Side-chain changes in a minibinder against a HicB-like antitoxin

The target is the HicB-like antitoxin of toxin-antitoxin system domain-containing protein from Saezia sanguinis.

Target sequence, possibly a single domain: MKFPIRIRQEENELILDAVPAFAIVLNYRVLDTVRGQSVEEVEQKTKKLLSDTLHRFILADEYVGLPRMLSIYQKSELQVAEHNKIWTTVDIEVDDLALPVEQTSVTLPADLVKKLQAMASTIDSSVDMMLTVLLAHTRAEYKKD

Starting minibinder sequence: MSKYLNDKVSREEMKEAYRELIAAAREAIKKYGKGNKEKIAAAKDKVIEELAKKYGLTKHEVELMSDAGLILVYLE

Predicted starting complex, target first:
Amino acid sequence: MKFPIRIRQEENELILDAVPAFAIVLNYRVLDTVRGQSVEEVEQKTKKLLSDTLHRFILADEYVGLPRMLSIYQKSELQVAEHNKIWTTVDIEVDDLALPVEQTSVTLPADLVKKLQAMASTIDSSVDMMLTVLLAHTRAEYKKD
Amino acid sequence: MSKYLNDKVSREEMKEAYRELIAAAREAIKKYGKGNKEKIAAAKDKVIEELAKKYGLTKHEVELMSDAGLILVYLE
Repeated sequence: MKFPIRIRQEENELILDAVPAFAIVLNYRVLDTVRGQSVEEVEQKTKKLLSDTLHRFILADEYVGLPRMLSIYQKSELQVAEHNKIWTTVDIEVDDLALPVEQTSVTLPADLVKKLQAMASTIDSSVDMMLTVLLAHTRAEYKKD
Repeated sequence: MSKYLNDKVSREEMKEAYRELIAAAREAIKKYGKGNKEKIAAAKDKVIEELAKKYGLTKHEVELMSDAGLILVYLE
């Protein structure tokens, strides 16, 4: 699953500027600690940060605003006239979460399978990672009951 | 000690910051054309500065507040 991130360029380095999908659950003060000399270096450090965050989210009832990630890519009017900002993605899959995994088979209505595949494809995600995020988000909505 | 936006501003305030910033961007695009990046940036920065003063935040924290507001508007 590809998560959008924004990187800002300062005089001597690149700094993680935002991770919009994690804006509510991520300690935003740690963004400035993610620094590098290349976009790739910041991407790898951000991937670790987000993988660790998702690991905690799945183990705790924390909200991550993921089910409508496509709408984040459609904020083009806010991106107009941004200075020294680079938008890129970090790719996180189930194996990156460092959680025990179990395989199972399910039978679903065909139209729902097609919808799930289309959602995953739009953000370059495996179906497995898309389901993981959707189920974790749904569990967070049912907490406290 | 809180290190999260939820401890500084409410979810409704985050949504309002997004709505104010996108409205300023849309108004500037309509008035000056999307090619006038300097005037569009100035309009956006004015709203960011006003929100920073209102909430006692840095400009970067206001940008993050608006990013969170975007997510909340599309979830609701």

All structures and binding effects here are computed estimates, and none has been tested by experiment.

If the starting binder acquires K44R/L64A, which way does binding move? Sharply downward, the prediction says. The binder's K44 hydrogen-bonds to the backbone of target L78 and V80, while its L64, on helix 3, rests against target A18, Y28 and L31. The candidate has no reliable bound structure. Alanine may leave a hydrophobic gap, and arginine may fit the backbone site poorly. The starting design remains the incumbent, the best so far.

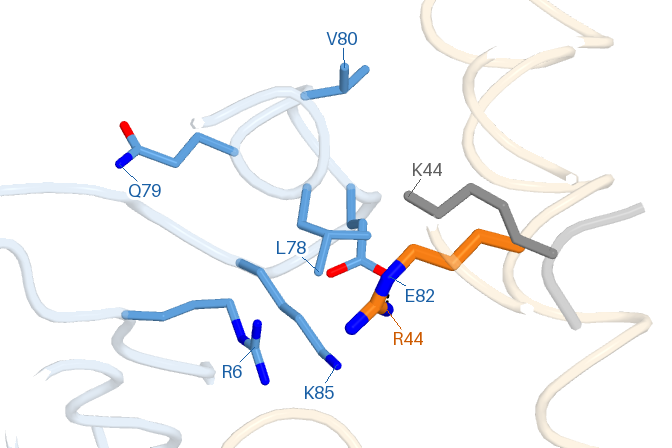
K44R near target L78, V80 and E82, with the old side chain in gray, the new one in orange and target residues in blue. Only one of the repeated predictions is pictured each time, with dashes for its possible hydrogen bonds; the discussion ignores those that don't recur across predictions.

Does the H60Q/E61R/E63D candidate bind less well than the incumbent? Yes, it is predicted to bind far less well. On binder helix 3, H60 hydrogen-bonds to target D17, E61 hydrogen-bonds to target Y28, and E63 forms a salt bridge with target K85. With all three replaced, the binder cannot be placed with confidence. These polar contacts probably depend on side-chain reach and charge.

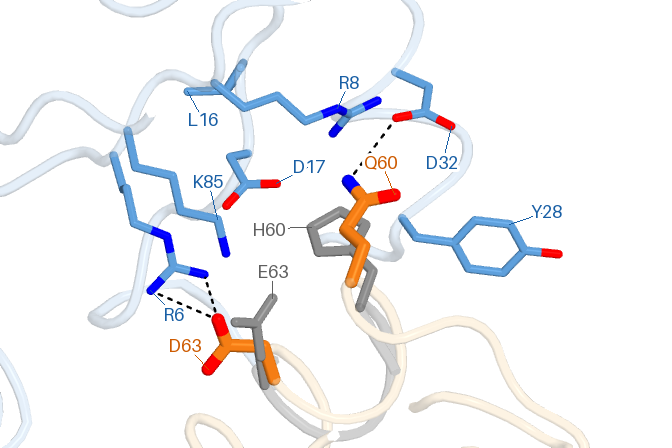
E63D and H60Q with target R8, D17 and K85.

Could R26Q/I29P/K44T boost affinity? No, it likely reduces it. On binder helix 1, Q26 gives up the salt bridge to target E77, and P29 loses contact with target E77 and V80. On helix 2, T44 only grazes target A81, without lysine's backbone hydrogen bonds. Binder L21, K37 and I40 also lose contacts along this stretch, and proline may distort its helix.

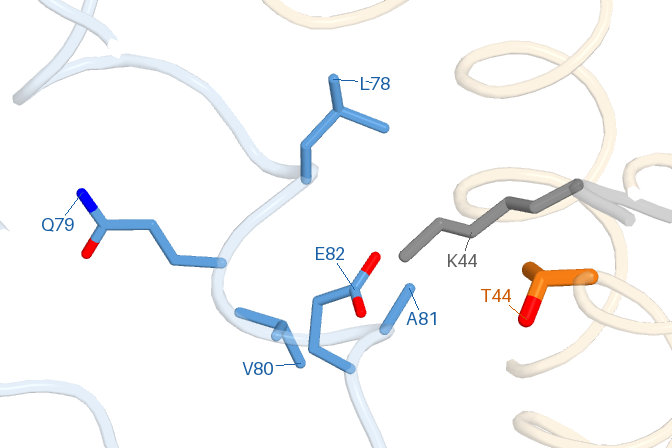
K44T beside target L78, V80 and A81.

Does D67W/L75E strengthen binding? No, predicted binding gets much weaker. In the incumbent's helix 3, D67 pairs with target R6 and L75 leans on target Y63. No dependable complex emerges for the candidate. Trading a salt bridge for a bulky neutral ring is a plausible cause, though its effect cannot be separated from that of the new glutamate.

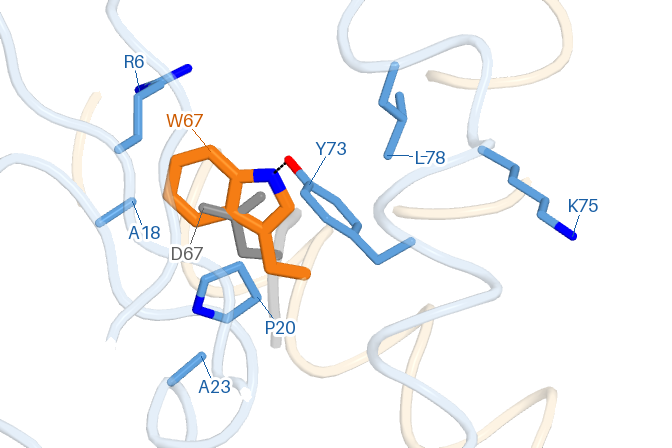
D67W among target R6, A18 and P20.

Suppose the incumbent takes on Y4W/E61K: where does binding go? Downward, most likely. Y4, in the binder's opening loop, lies against target V25, L26 and N27, whereas W4 hydrogen-bonds to the backbone of target A23. Binder K61 still touches target Y28 but lacks glutamate's hydrogen bond, and binder K8 loses its bond to the same tyrosine. A looser hold around target Y28 may explain the decline.

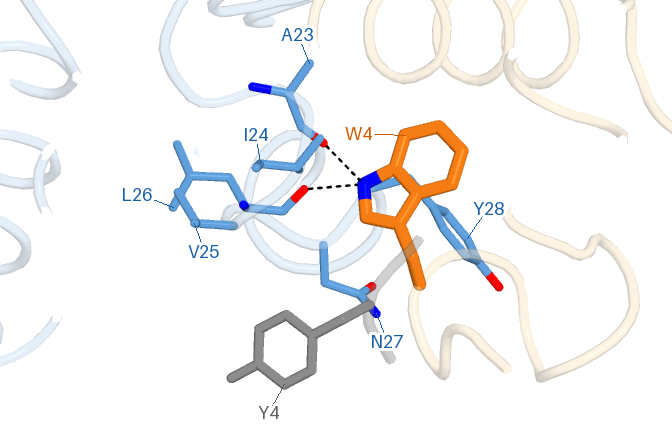
Y4W alongside target residues A23 through Y28.

Is K37H/D67I a poorer binder than the incumbent? Yes, it is expected to be far poorer. K37, on binder helix 2, normally contacts target A81, and isoleucine at binder position 67 cannot form the salt bridge to target R6. The candidate's placement is uncertain, but a second setback involving binder D67 suggests that its charge matters.

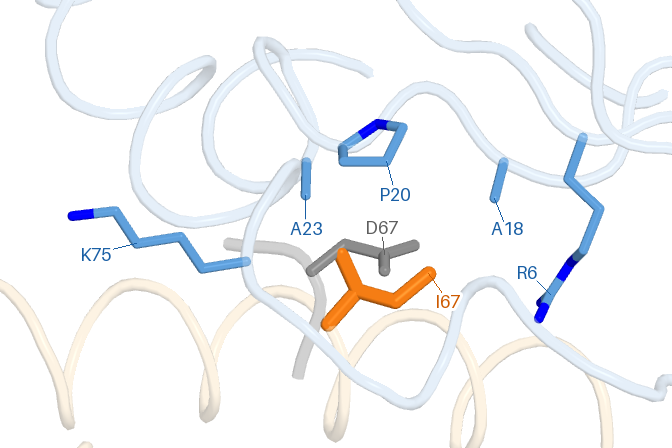
D67I with target R6, P20 and A23.

Could K3E/L75D raise affinity for the target? Yes, it likely does. In the binder's opening loop, K3 simply rests on target N27, while E3 makes a backbone hydrogen bond to it and a salt bridge with target R29. Binder D75 gives up leucine's contact with target Y63 and finds no lasting partner. Binder K8 loses its hydrogen bond to target Y28, but also its closeness to the like-charged R29. Better charge matching near that arginine may be the benefit, although neither change is tested alone. This candidate becomes the incumbent.

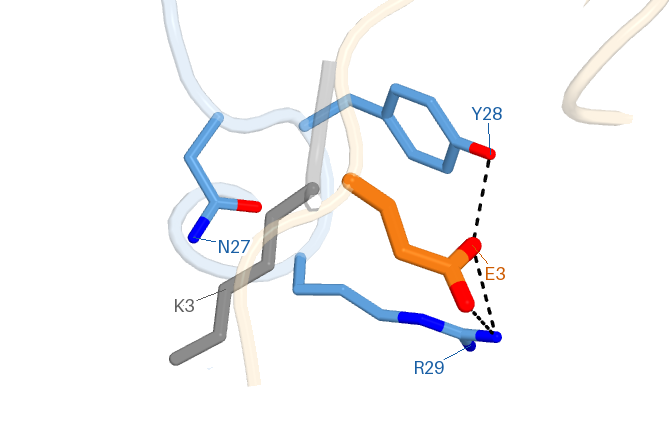
K3E next to target N27, Y28 and R29.

Does E3A/L5A/H60N tighten binding? No, computed binding is far weaker. Alanine removes binder E3's new salt bridge to target R29 and trims loop residue L5, which only brushes target A23 in the incumbent. Asparagine may not reproduce binder H60's hydrogen bonds to target D17. There is no trustworthy bound arrangement to show which loss matters most.

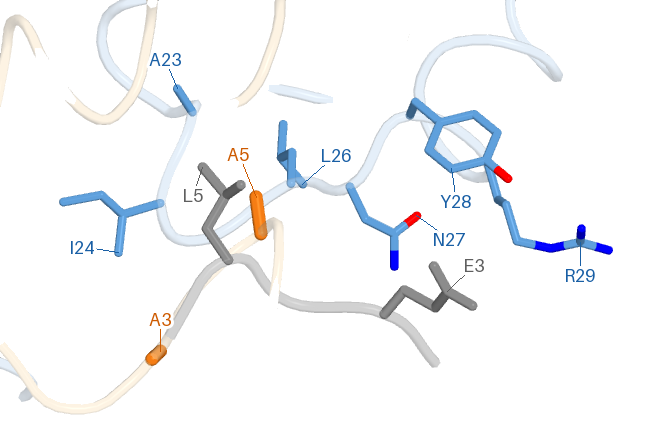
L5A and E3A near target A23, N27 and R29.

Which direction would binding take with Y4D/K37Y/H60N? Steeply downward, most likely. In the incumbent, Y4 covers target V25 and L26, K37 touches target A81, and H60 bonds to target D17. The candidate finds no convincing position on the target. Aspartate is probably a poor substitute for an aromatic ring against hydrophobic residues, and the histidine is again missing.

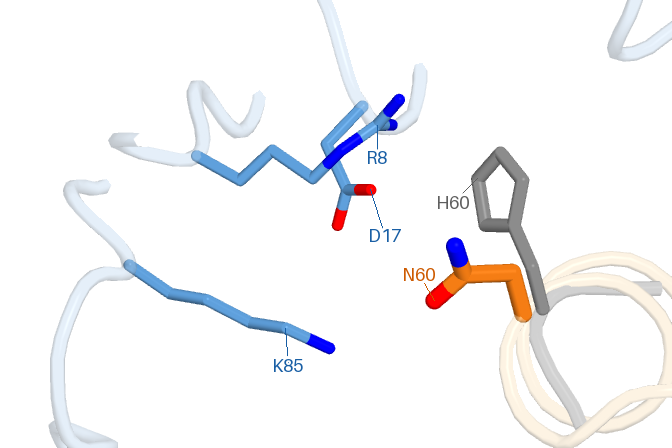
H60N with target R8, D17 and K85.

Does the M1Y/N6F candidate bind more weakly than the incumbent? Yes, much more weakly in the prediction. In the binder's opening loop, Y1 reaches target V25 where methionine had no stable contact, and F6 touches target I24 as asparagine did. Meanwhile binder Y4 shifts from target V25 to Y28, and binder I29 lets go of target E77 and V80. The added rings may gain local contact at the expense of the wider fit.

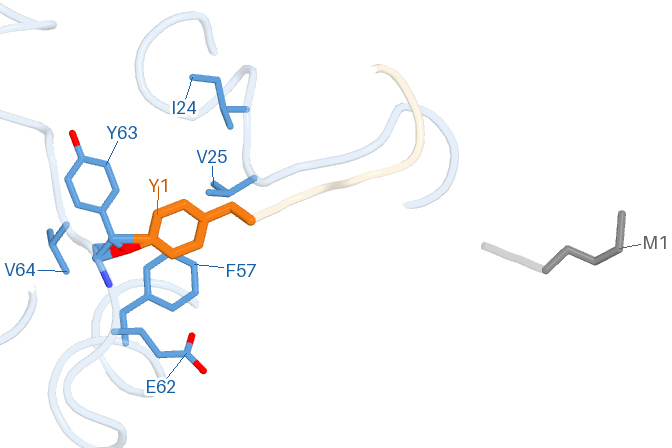
M1Y near target I24, V25 and Y63, with the old binder laid onto the new pose.

Might L21D/I22L improve affinity? No, it likely cuts it severely. On binder helix 1, L21 and I22 both press against target L78, and I22 also meets target E77. The candidate's contacts cannot be read reliably. Putting a charge against the target's leucine is probably costly, and even the conservative I22L alters the shape of that contact.

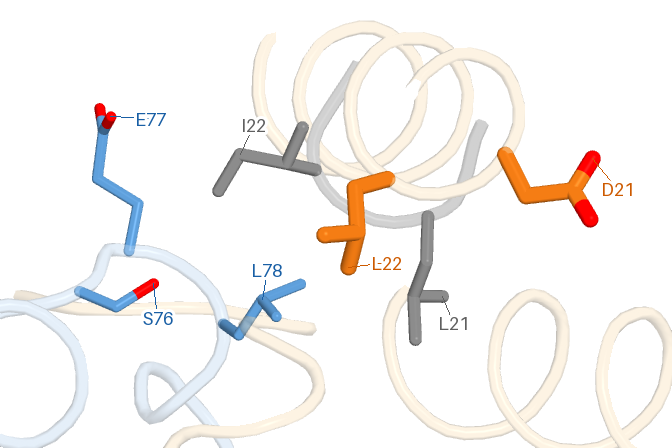
I22L and L21D by target S76, E77 and L78, with the candidate laid onto the earlier design's pose.

Does A68V/Y74F make binding stronger? No, modelled binding becomes far weaker. On binder helix 3, V68 sits against target A23, where alanine only skimmed A23 and I24, and F74 keeps tyrosine's contact with target I72. Binder K8 even regains its hydrogen bond to target Y28. These contacts do not explain the drop.

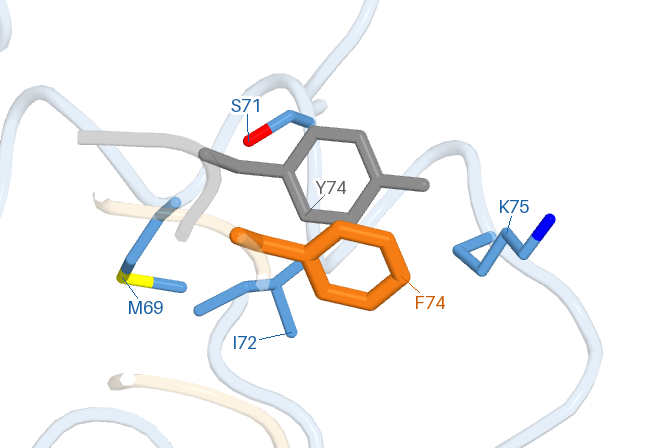
Y74F beside target M69, S71 and I72.

If the incumbent picks up L5Y/K37E, how does binding respond? It most likely falls a long way. In the binder's loop, Y5 turns a glancing contact with target A23 into a hydrogen bond to its backbone, while binder E37 touches target A81 as lysine did. Binder A68 and I71 gain contacts, but binder I29 and K34 both leave target V80. Reversing a charge near this acidic stretch of the target may loosen the fit.

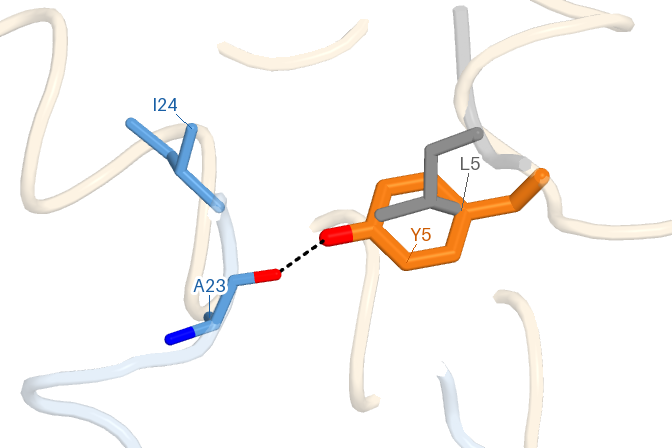
L5Y with target A23 and I24, the old binder superimposed on the new pose.

Does the A41L/L70K/Y74D candidate bind less well than the incumbent? No, it is predicted to bind better. On binder helix 2, A41 hardly reaches target A81, whereas L41 spans target A81, E82 and H83. On helix 3, K70 exchanges contact with target Y73 for a hydrogen bond to the backbone of target S71, and position 74 moves from target I72 to S71. Binder K44 gains a bond to the backbone of target A81, and binder D75 now meets target R68. Fuller packing and a more polar helix end may both help. All three changes pass into the new incumbent.

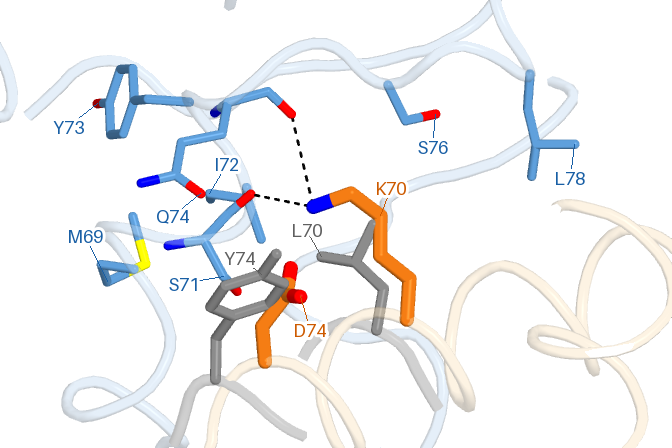
L70K and Y74D around target S71, I72 and Y73.

Could L21I/K44R/I71R increase affinity? No, it likely lowers it greatly. The incumbent's L21 and K44 both contact target L78, with K44 bonding to the backbone of target L78 and A81. Its I71, on helix 3, nestles against target P20, R68 and I72. The candidate yields no credible complex. Arginine at position 71 may crowd that site and repel target R68, though the other changes could contribute.

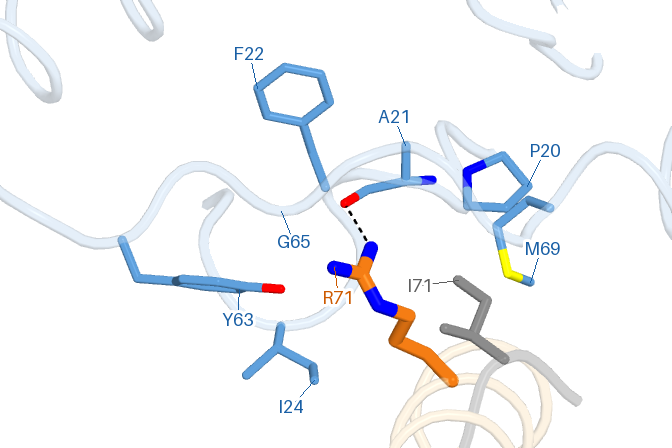
I71R among target P20, A21, I24 and Y63.

Does L41K/H60R/D75Y strengthen the interaction? No, it is expected to be much weaker. The changes replace binder L41 against target A81 through H83, binder H60 at target D17, and binder D75, now salt-bridged to target R68. The new binding geometry is unresolved. Arginine could in principle pair with target D17, so histidine's shape may matter more than positive charge, but this candidate cannot establish that.

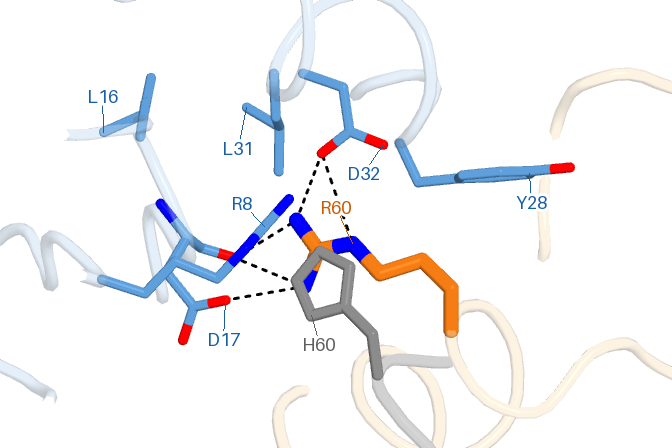
H60R near target R8, D17 and D32.

The best design overall carries K3E/A41L/L70K/Y74D/L75D. It has a confidently modelled interface and is predicted to bind far better than the start.

Final sequence: MSEYLNDKVSREEMKEAYRELIAAAREAIKKYGKGNKEKILAAKDKVIEELAKKYGLTKHEVELMSDAGKILVDDE

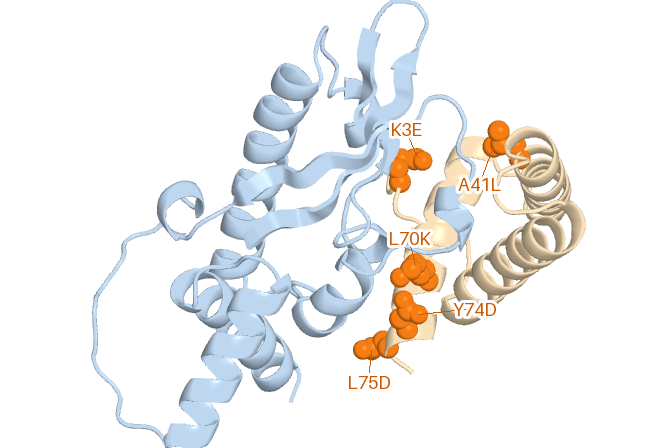
The whole final complex, with the target in pale blue, the binder in pale orange and side chains that differ from the start as orange spheres.

The predictions favor a binder that combines hydrophobic packing with well-placed polar partners, although every candidate bundles several changes, so individual roles are inferred. In the opening loop, they favor an acid at binder position 3 for target R29 and tyrosine at 4 against target V25 through N27. Across helices 1 and 2, aliphatic side chains at binder positions 21, 22, 29, 40 and 41 cover the target from E77 to H83, supported by arginine at 26 for target E77 and lysine at 44 for the target backbone.

On helix 3, the favored binder keeps H60 for target D17, E61 for target Y28, E63 for target K85 and D67 for target R6, with hydrophobic residues at 64, 71 and 72. Its end is polar, with K70 and D74 at target S71 and D75 at target R68. The predictions argue against replacing binder K44, H60 or D67, placing charges at binder positions 4, 21 or 71, and adding aromatic bulk to the opening loop at the cost of contacts around target V80.